# A nanobody against a DUF4760 domain-containing protein from Sphingorhabdus lutea

Target sequence: MAFVTIYSNRKMAKRRGTLDLIMHIESDGDLIAARKEFIKLKKGEFNSAKWGKEDEKDSEEANNIRTTLNVNELVAVSIKEGVIDEMVFRRWFNGAYIDDYQTMTGYLNEVRNYKNNPKIFCEFEALAKKWQDDKDWDGKPNWMTRKWKAICNIFAA

Starting nanobody, numbered sequentially along the chain: QVQLVESGGGLVQPGGSLRLSCAASGFPFYFFEMYWVRQAPGKGPEWLSHMSAVSGTTKYTDSVKGRFTISRDNAKNTLYLQMNSLKPDDTAVYYCVAKRFRYSEKYYWGQGTQVTVSS

Every structure and outcome here is a computed view of the interface, with no laboratory measurement behind it.

## CDR3 and the target around N70

With the starting nanobody as the template, is the CDR3 mutant F101W predicted to bind better, worse, or the same?

Result: Far worse. In the template, F101 lies against the target's helical residues E73, L74 and V77, and its backbone hydrogen-bonds to N70. The mutant cannot be placed reliably on the target, perhaps because tryptophan's double ring is too large for this site.

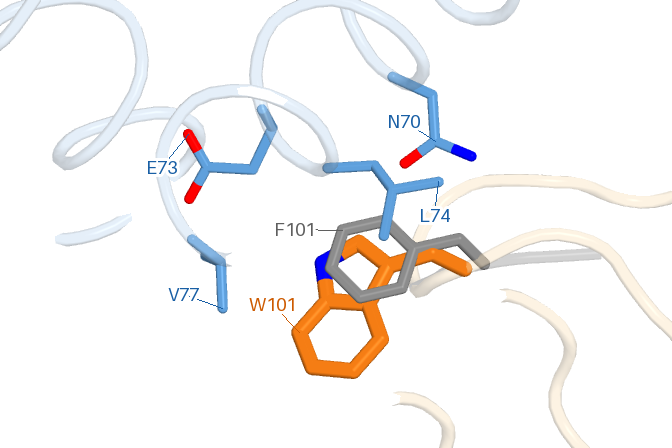
F101W beside the target's N70, E73, L74 and V77, with the old side chain gray, the new one orange and target residues blue. The close-ups each come from a single predicted structure, whose polar contacts are dashed; only those that persist from model to model count as bonds in the text.

Does Y103A, also in CDR3, strengthen the predicted hold on the target?

Result: No, it gets much weaker. Y103 touches the target's R66, N70 and E73 and the loop residues I120 and F121, with hydrogen bonds to N70 and the F121 backbone. Alanine's methyl group probably cannot span that distance, and no dependable binding arrangement emerges.

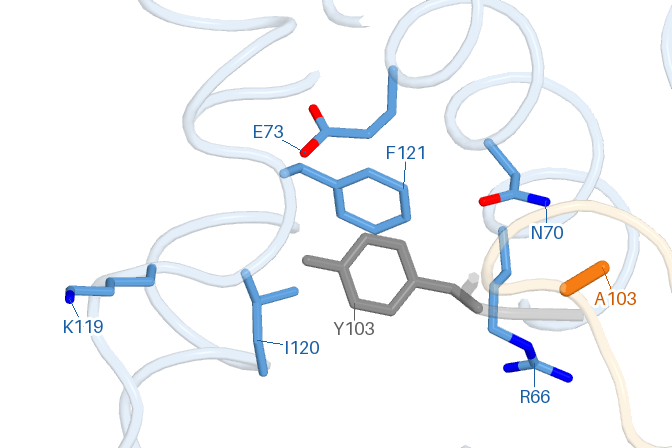
Y103A laid onto the template's pose, near the target's R66, N70, I120 and F121.

If R100N and Y103W are made together in CDR3, does predicted binding suffer?

Result: Yes, it suffers. The binder's R100 forms salt bridges with the target's D28 and D30, whereas neutral asparagine finds no lasting partner. W103 still reaches the target's I120 and F121 and hydrogen-bonds to E73, but loses R66 and the bond to the F121 backbone. Either edit could be responsible.

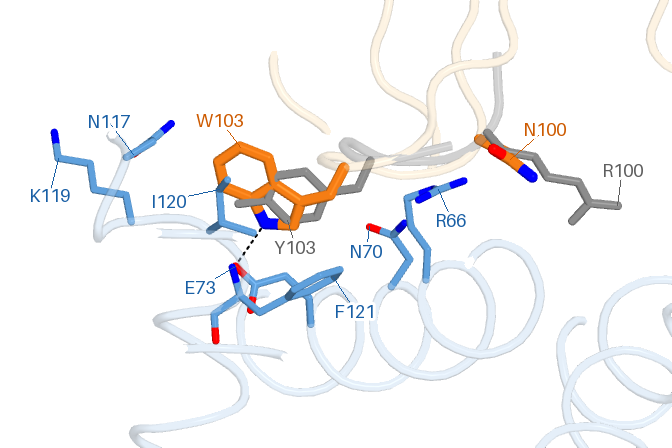
Y103W and R100N, with the target's R66, N70, E73, I120 and F121.

How does Y103L compare with the template in predicted binding?

Result: Far worse. The mutant settles into no trustworthy position. Leucine is hydrophobic but lacks tyrosine's flat ring and hydroxyl, which suggests that hydrophobicity alone cannot link the target's N70 helix to its F121 loop.

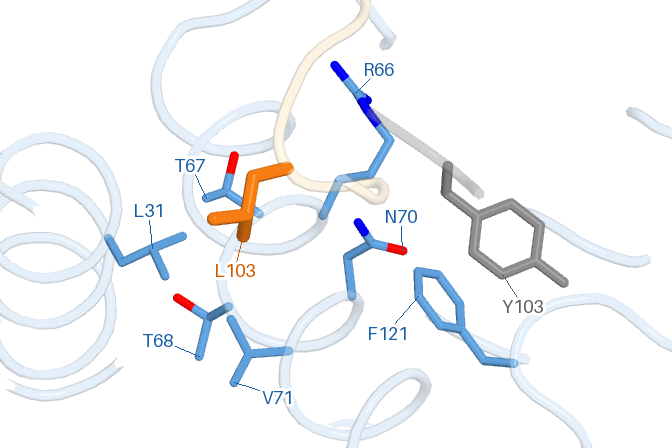
Y103L laid onto the template's pose, near the target's R66, T67, N70 and F121.

Do the CDR3 edits R102H and Y103Q tighten the modelled grip?

Result: No, it loosens greatly. The template's R102 forms a salt bridge with the target's E73, which a shorter, mostly neutral histidine is unlikely to keep, and glutamine removes the ring at 103. The resulting complex is too uncertain to read, and the two effects cannot be separated.

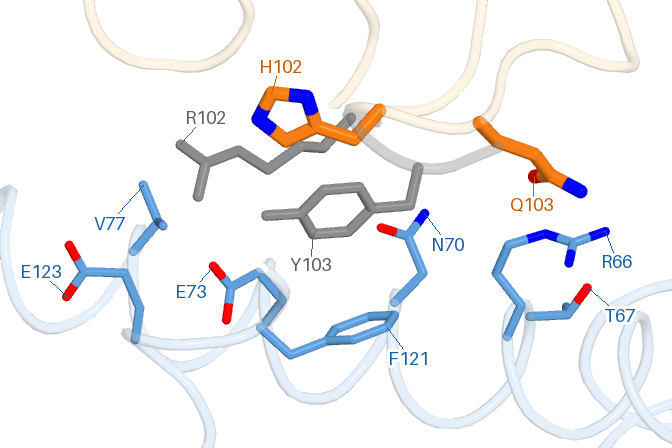
Y103Q and R102H laid onto the template's pose, near the target's N70, E73 and F121.

## CDR1 and the target around H24

Is P28L, in CDR1, expected to harm binding?

Result: Yes, predicted binding suffers. The binder's P28 rests against the target's H24, while leucine only grazes D20. The binder's F31 also loses contact with the target's V83. Proline restricts the backbone, so it may help hold this loop in shape.

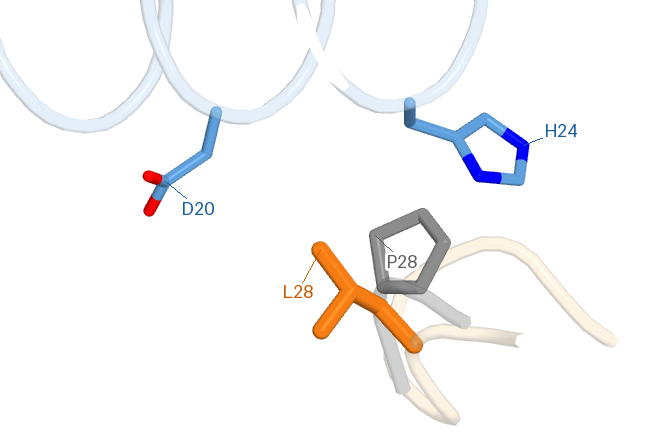
P28L beside the target's D20 and H24.

Is a mutant with F31Y in CDR1 and Y108Q in CDR3 predicted to be better, worse, or the same?

Result: About the same. The binder's F31 sits in a hydrophobic patch formed by the target's L21, L74, V83 and I84; tyrosine keeps L21 and shifts toward H24. Glutamine at 108 gives up a faint contact with the target's D30. New contacts, including a hydrogen bond from the binder's R100 to H24, may offset the losses. The template remains the starting nanobody.

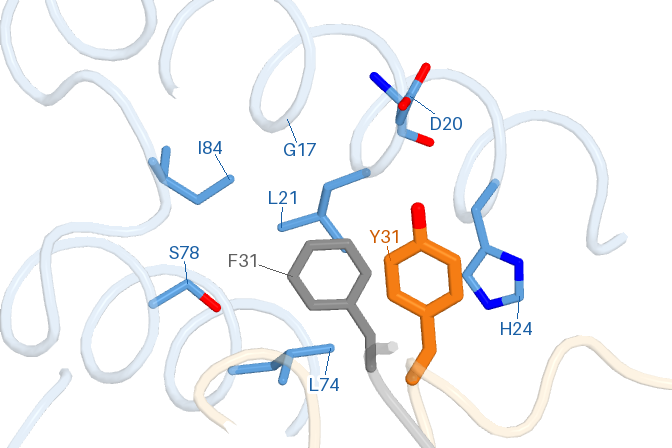
F31Y among the target's L21, H24, L74 and I84.

## The flanks of CDR3, and CDR2

Do F29I in CDR1 and E105Y in CDR3 strengthen predicted binding?

Result: Yes, they strengthen it, and this mutant becomes the template. Binder position 29 has no consistent target contact before or after. E105 has none either, but tyrosine there lies against the target's R66. An aromatic face suits arginine's long, flat-tipped side chain, making this a plausible explanation, though neither edit is tested alone.

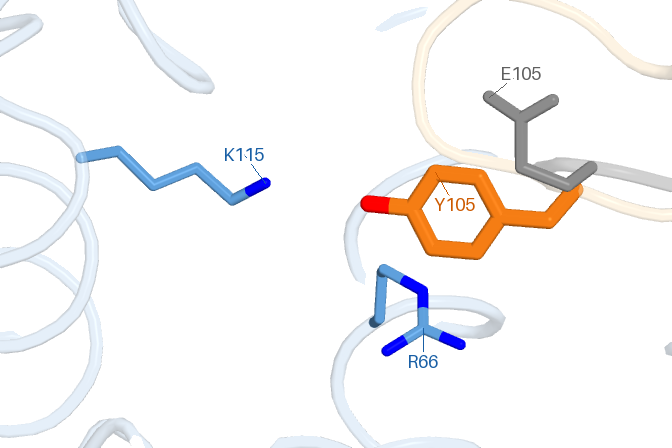
E105Y with the target's R66 and K115.

If S104H is added in CDR3, does modelled binding suffer?

Result: No, it improves, and the edit joins the template. Serine only brushes the target's N70, while the larger histidine lightly touches D30, L31, T67 and N70. The binder's K106 regains a salt bridge with the target's D30, and R100 nestles against that same aspartate, although Y103 loses E73. Histidine may fill a gap and steady its neighbors.

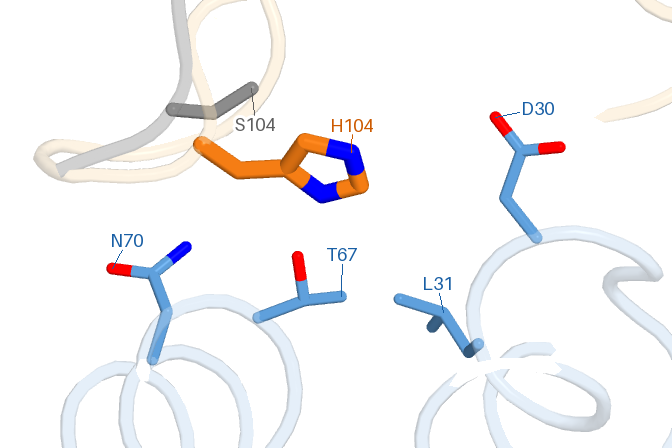
S104H among the target's D30, L31, T67 and N70.

Does R100T, in CDR3, leave predicted binding better, worse, or unchanged?

Result: Far worse. Short, uncharged threonine loses the salt bridges to the target's D28 and D30 and makes no stable contact in their place. Like asparagine earlier, it cannot supply the long, positive side chain that this acidic pair appears to favor.

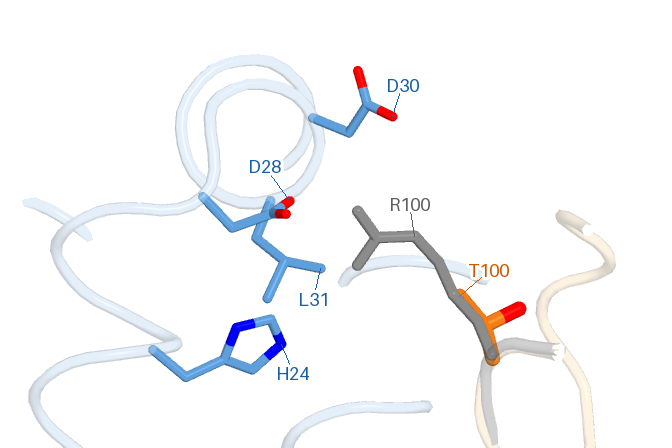
R100T near the target's H24, D28, D30 and L31.

Does V54L, in CDR2, give a stronger predicted hold?

Result: No, a much weaker one. The binder's V54 fits against the target's V77, E81 and V83. Leucine keeps V77 but trades the others for L74 and S78, and the binder's F101 loses its backbone hydrogen bond to N70. The longer side chain may push the neighboring loop out of position.

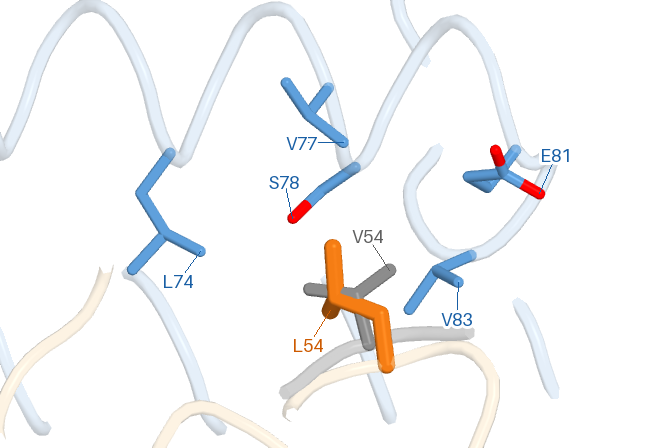
V54L among the target's L74, V77, S78, E81 and V83.

## The ring-bearing positions of CDR1 and CDR3

Would Y30L, in CDR1, cost the nanobody any predicted binding?

Result: No, binding is expected to improve, and the edit enters the template. Tyrosine and leucine both lean on the target's V83, but with leucine the binder's F31 also picks up contact with I84. A smaller hydrophobic neighbor may let F31 settle more fully into its patch.

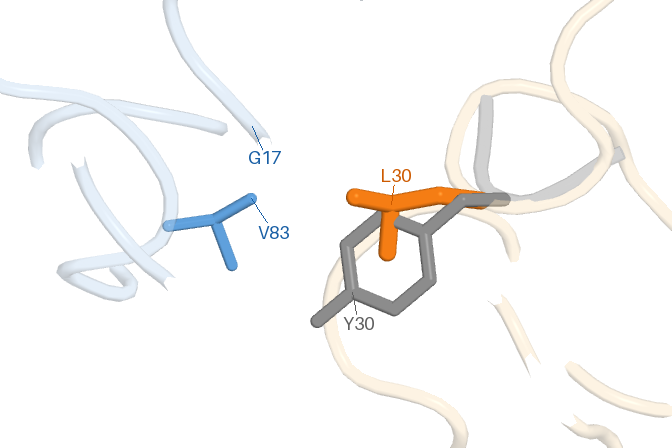
Y30L with the target's G17 and V83.

Where does F31Y in CDR1, paired with Y103N in CDR3, stand against the template in predicted binding?

Result: Far worse. Y31 keeps phenylalanine's contacts and adds a hydrogen bond to the backbone of the target's G17. N103, however, loses tyrosine's hold on the target's R66, N70, I120 and F121, and the binder's F101 and K106 lose their bonds to N70 and D30. Y103N is the likelier cause, though this mutant does not isolate it.

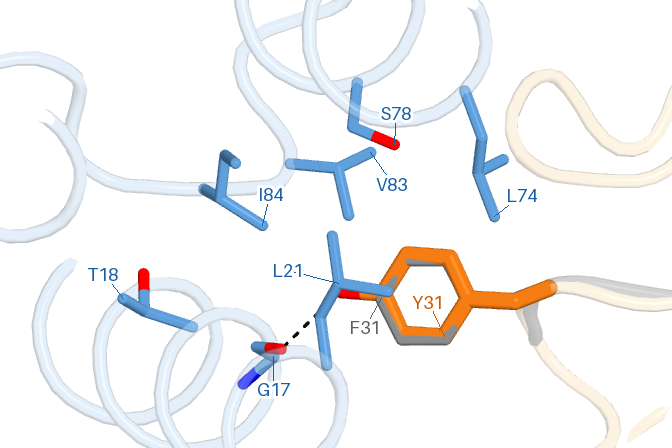
F31Y among the target's G17, L21, L74, V83 and I84.

Do L30V in CDR1 and F101Y in CDR3 reinforce the modelled interaction?

Result: No, it weakens. The shorter valine scarcely reaches the target's V83. Y101 retains the backbone hydrogen bond to the target's N70 and the contacts with E73 and L74, but loses V77, where a polar hydroxyl may be unwelcome. Both edits reduce hydrophobic contact, and either may account for the decline.

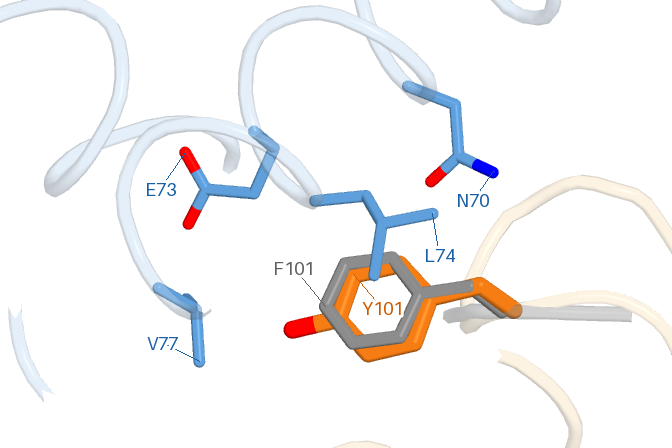
F101Y beside the target's N70, E73, L74 and V77.

If F101E is made in CDR3, is binding expected to suffer?

Result: Yes, severely. Glutamate leaves the target's E73, L74 and V77 and turns toward T67 and N70, hydrogen-bonding to T67. The binder's CDR1 also loses contact with V83 and I84. A negative charge is probably a poor match for a hydrophobic surface bordered by the acidic E73.

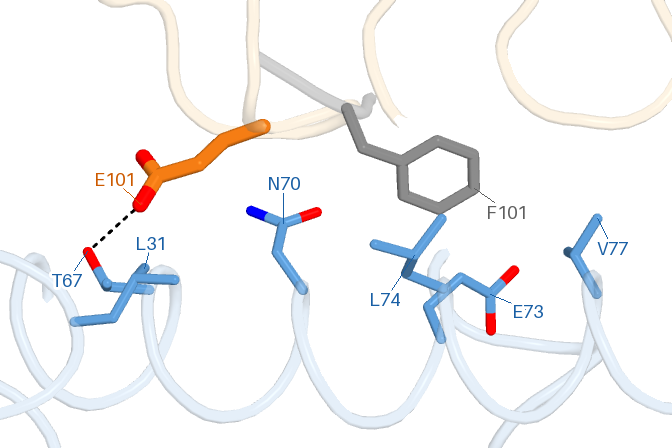
F101E with the target's T67, N70, E73, L74 and V77.

On the current template, is the CDR3 edit Y103L predicted to be better, worse, or the same?

Result: Far worse, as it is on the starting nanobody. Leucine only skims the target's R66, T67 and N70, losing tyrosine's hydrogen bonds and its reach to I120 and F121. The binder's F101 loses its bond to N70 too, suggesting that Y103 helps position the rest of CDR3.

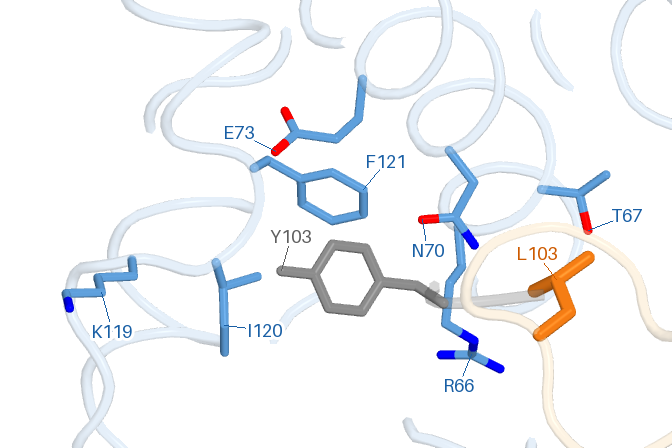
Y103L near the target's R66, T67, N70, I120 and F121.

Do S55L in CDR2 and Y103D in CDR3 strengthen the computed hold?

Result: No, it gets weaker. Serine and leucine at binder position 55 both touch the target's E81. Aspartate at 103 keeps only a slight contact with the target's N70, making it the more likely cause. The contacts do not explain why this decline is smaller than with most other replacements of Y103.

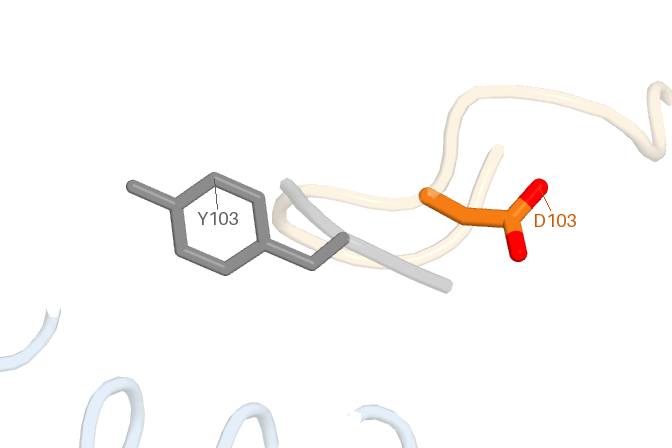
Y103D, with the old binder laid onto the new pose and no target residue close enough to draw.

Does predicted binding suffer with F32I in CDR1?

Result: Yes, greatly. The binder's F32 lies against the target's H24, while isoleucine makes no persistent contact. The binder's F27 now touches H24, but its L30 loses V83 and its F31 loses D20 and I84. The ring at 32 probably both meets the histidine and supports the shape of CDR1.

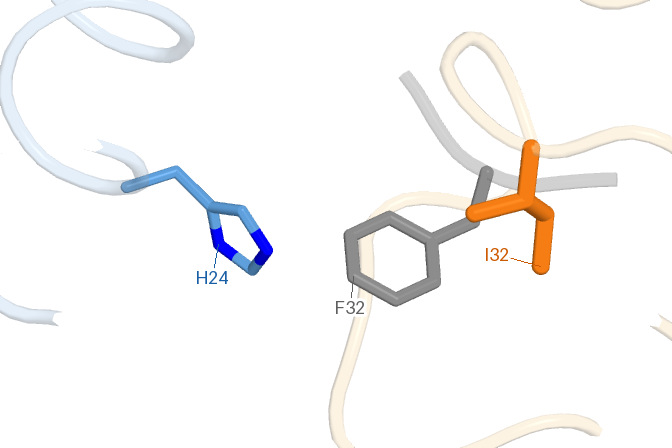
F32I beside the target's H24.

## The whole interface

The best design carries F29I, Y30L, S104H and E105Y. It is predicted to bind far better than the starting nanobody, and its interface is modelled with confidence.

Final sequence: QVQLVESGGGLVQPGGSLRLSCAASGFPILFFEMYWVRQAPGKGPEWLSHMSAVSGTTKYTDSVKGRFTISRDNAKNTLYLQMNSLKPDDTAVYYCVAKRFRYHYKYYWGQGTQVTVSS

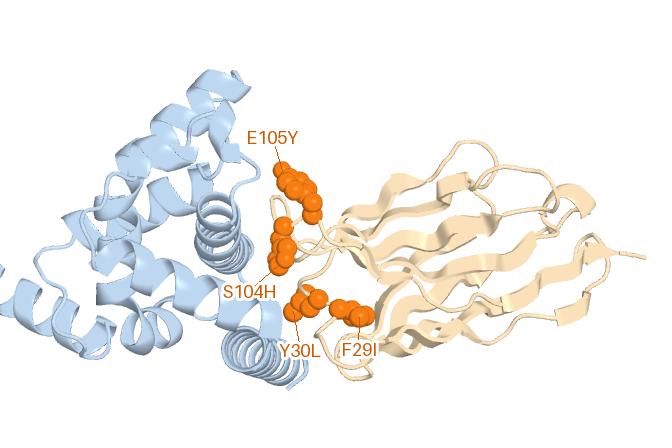
The final complex, with the target pale blue, the binder pale orange and the side chains that differ from the start as orange spheres.

What does this target want from a binder? In CDR3, the predictions favor tyrosine at 103, linking the target's R66 and N70 to I120 and F121, and phenylalanine at 101, against E73, L74 and V77. They favor a long positive side chain at 100 for the target's D28 and D30. The binder's R102 and K106 add salt bridges to E73 and D30, though neither is tested alone. Histidine is preferred to serine at 104, near the target's T67, and tyrosine at 105 may help, with its share inseparable from that of F29I.

In CDR1, the predictions favor proline at 28 and phenylalanine at 32 against the target's H24, and leucine at 30 against V83. An aromatic ring at 31 covers the patch around the target's L21, L74 and I84, and tyrosine appears tolerable there. In CDR2, compact valine at 54 suits the surface around the target's V77 and V83.

The predictions argue against replacing Y103, enlarging F101 or making it acidic, removing the charge at 100, lengthening V54, and losing the rings at 28 or 32. The modelled gains come from edits beside the main contact residues, with those residues left in place.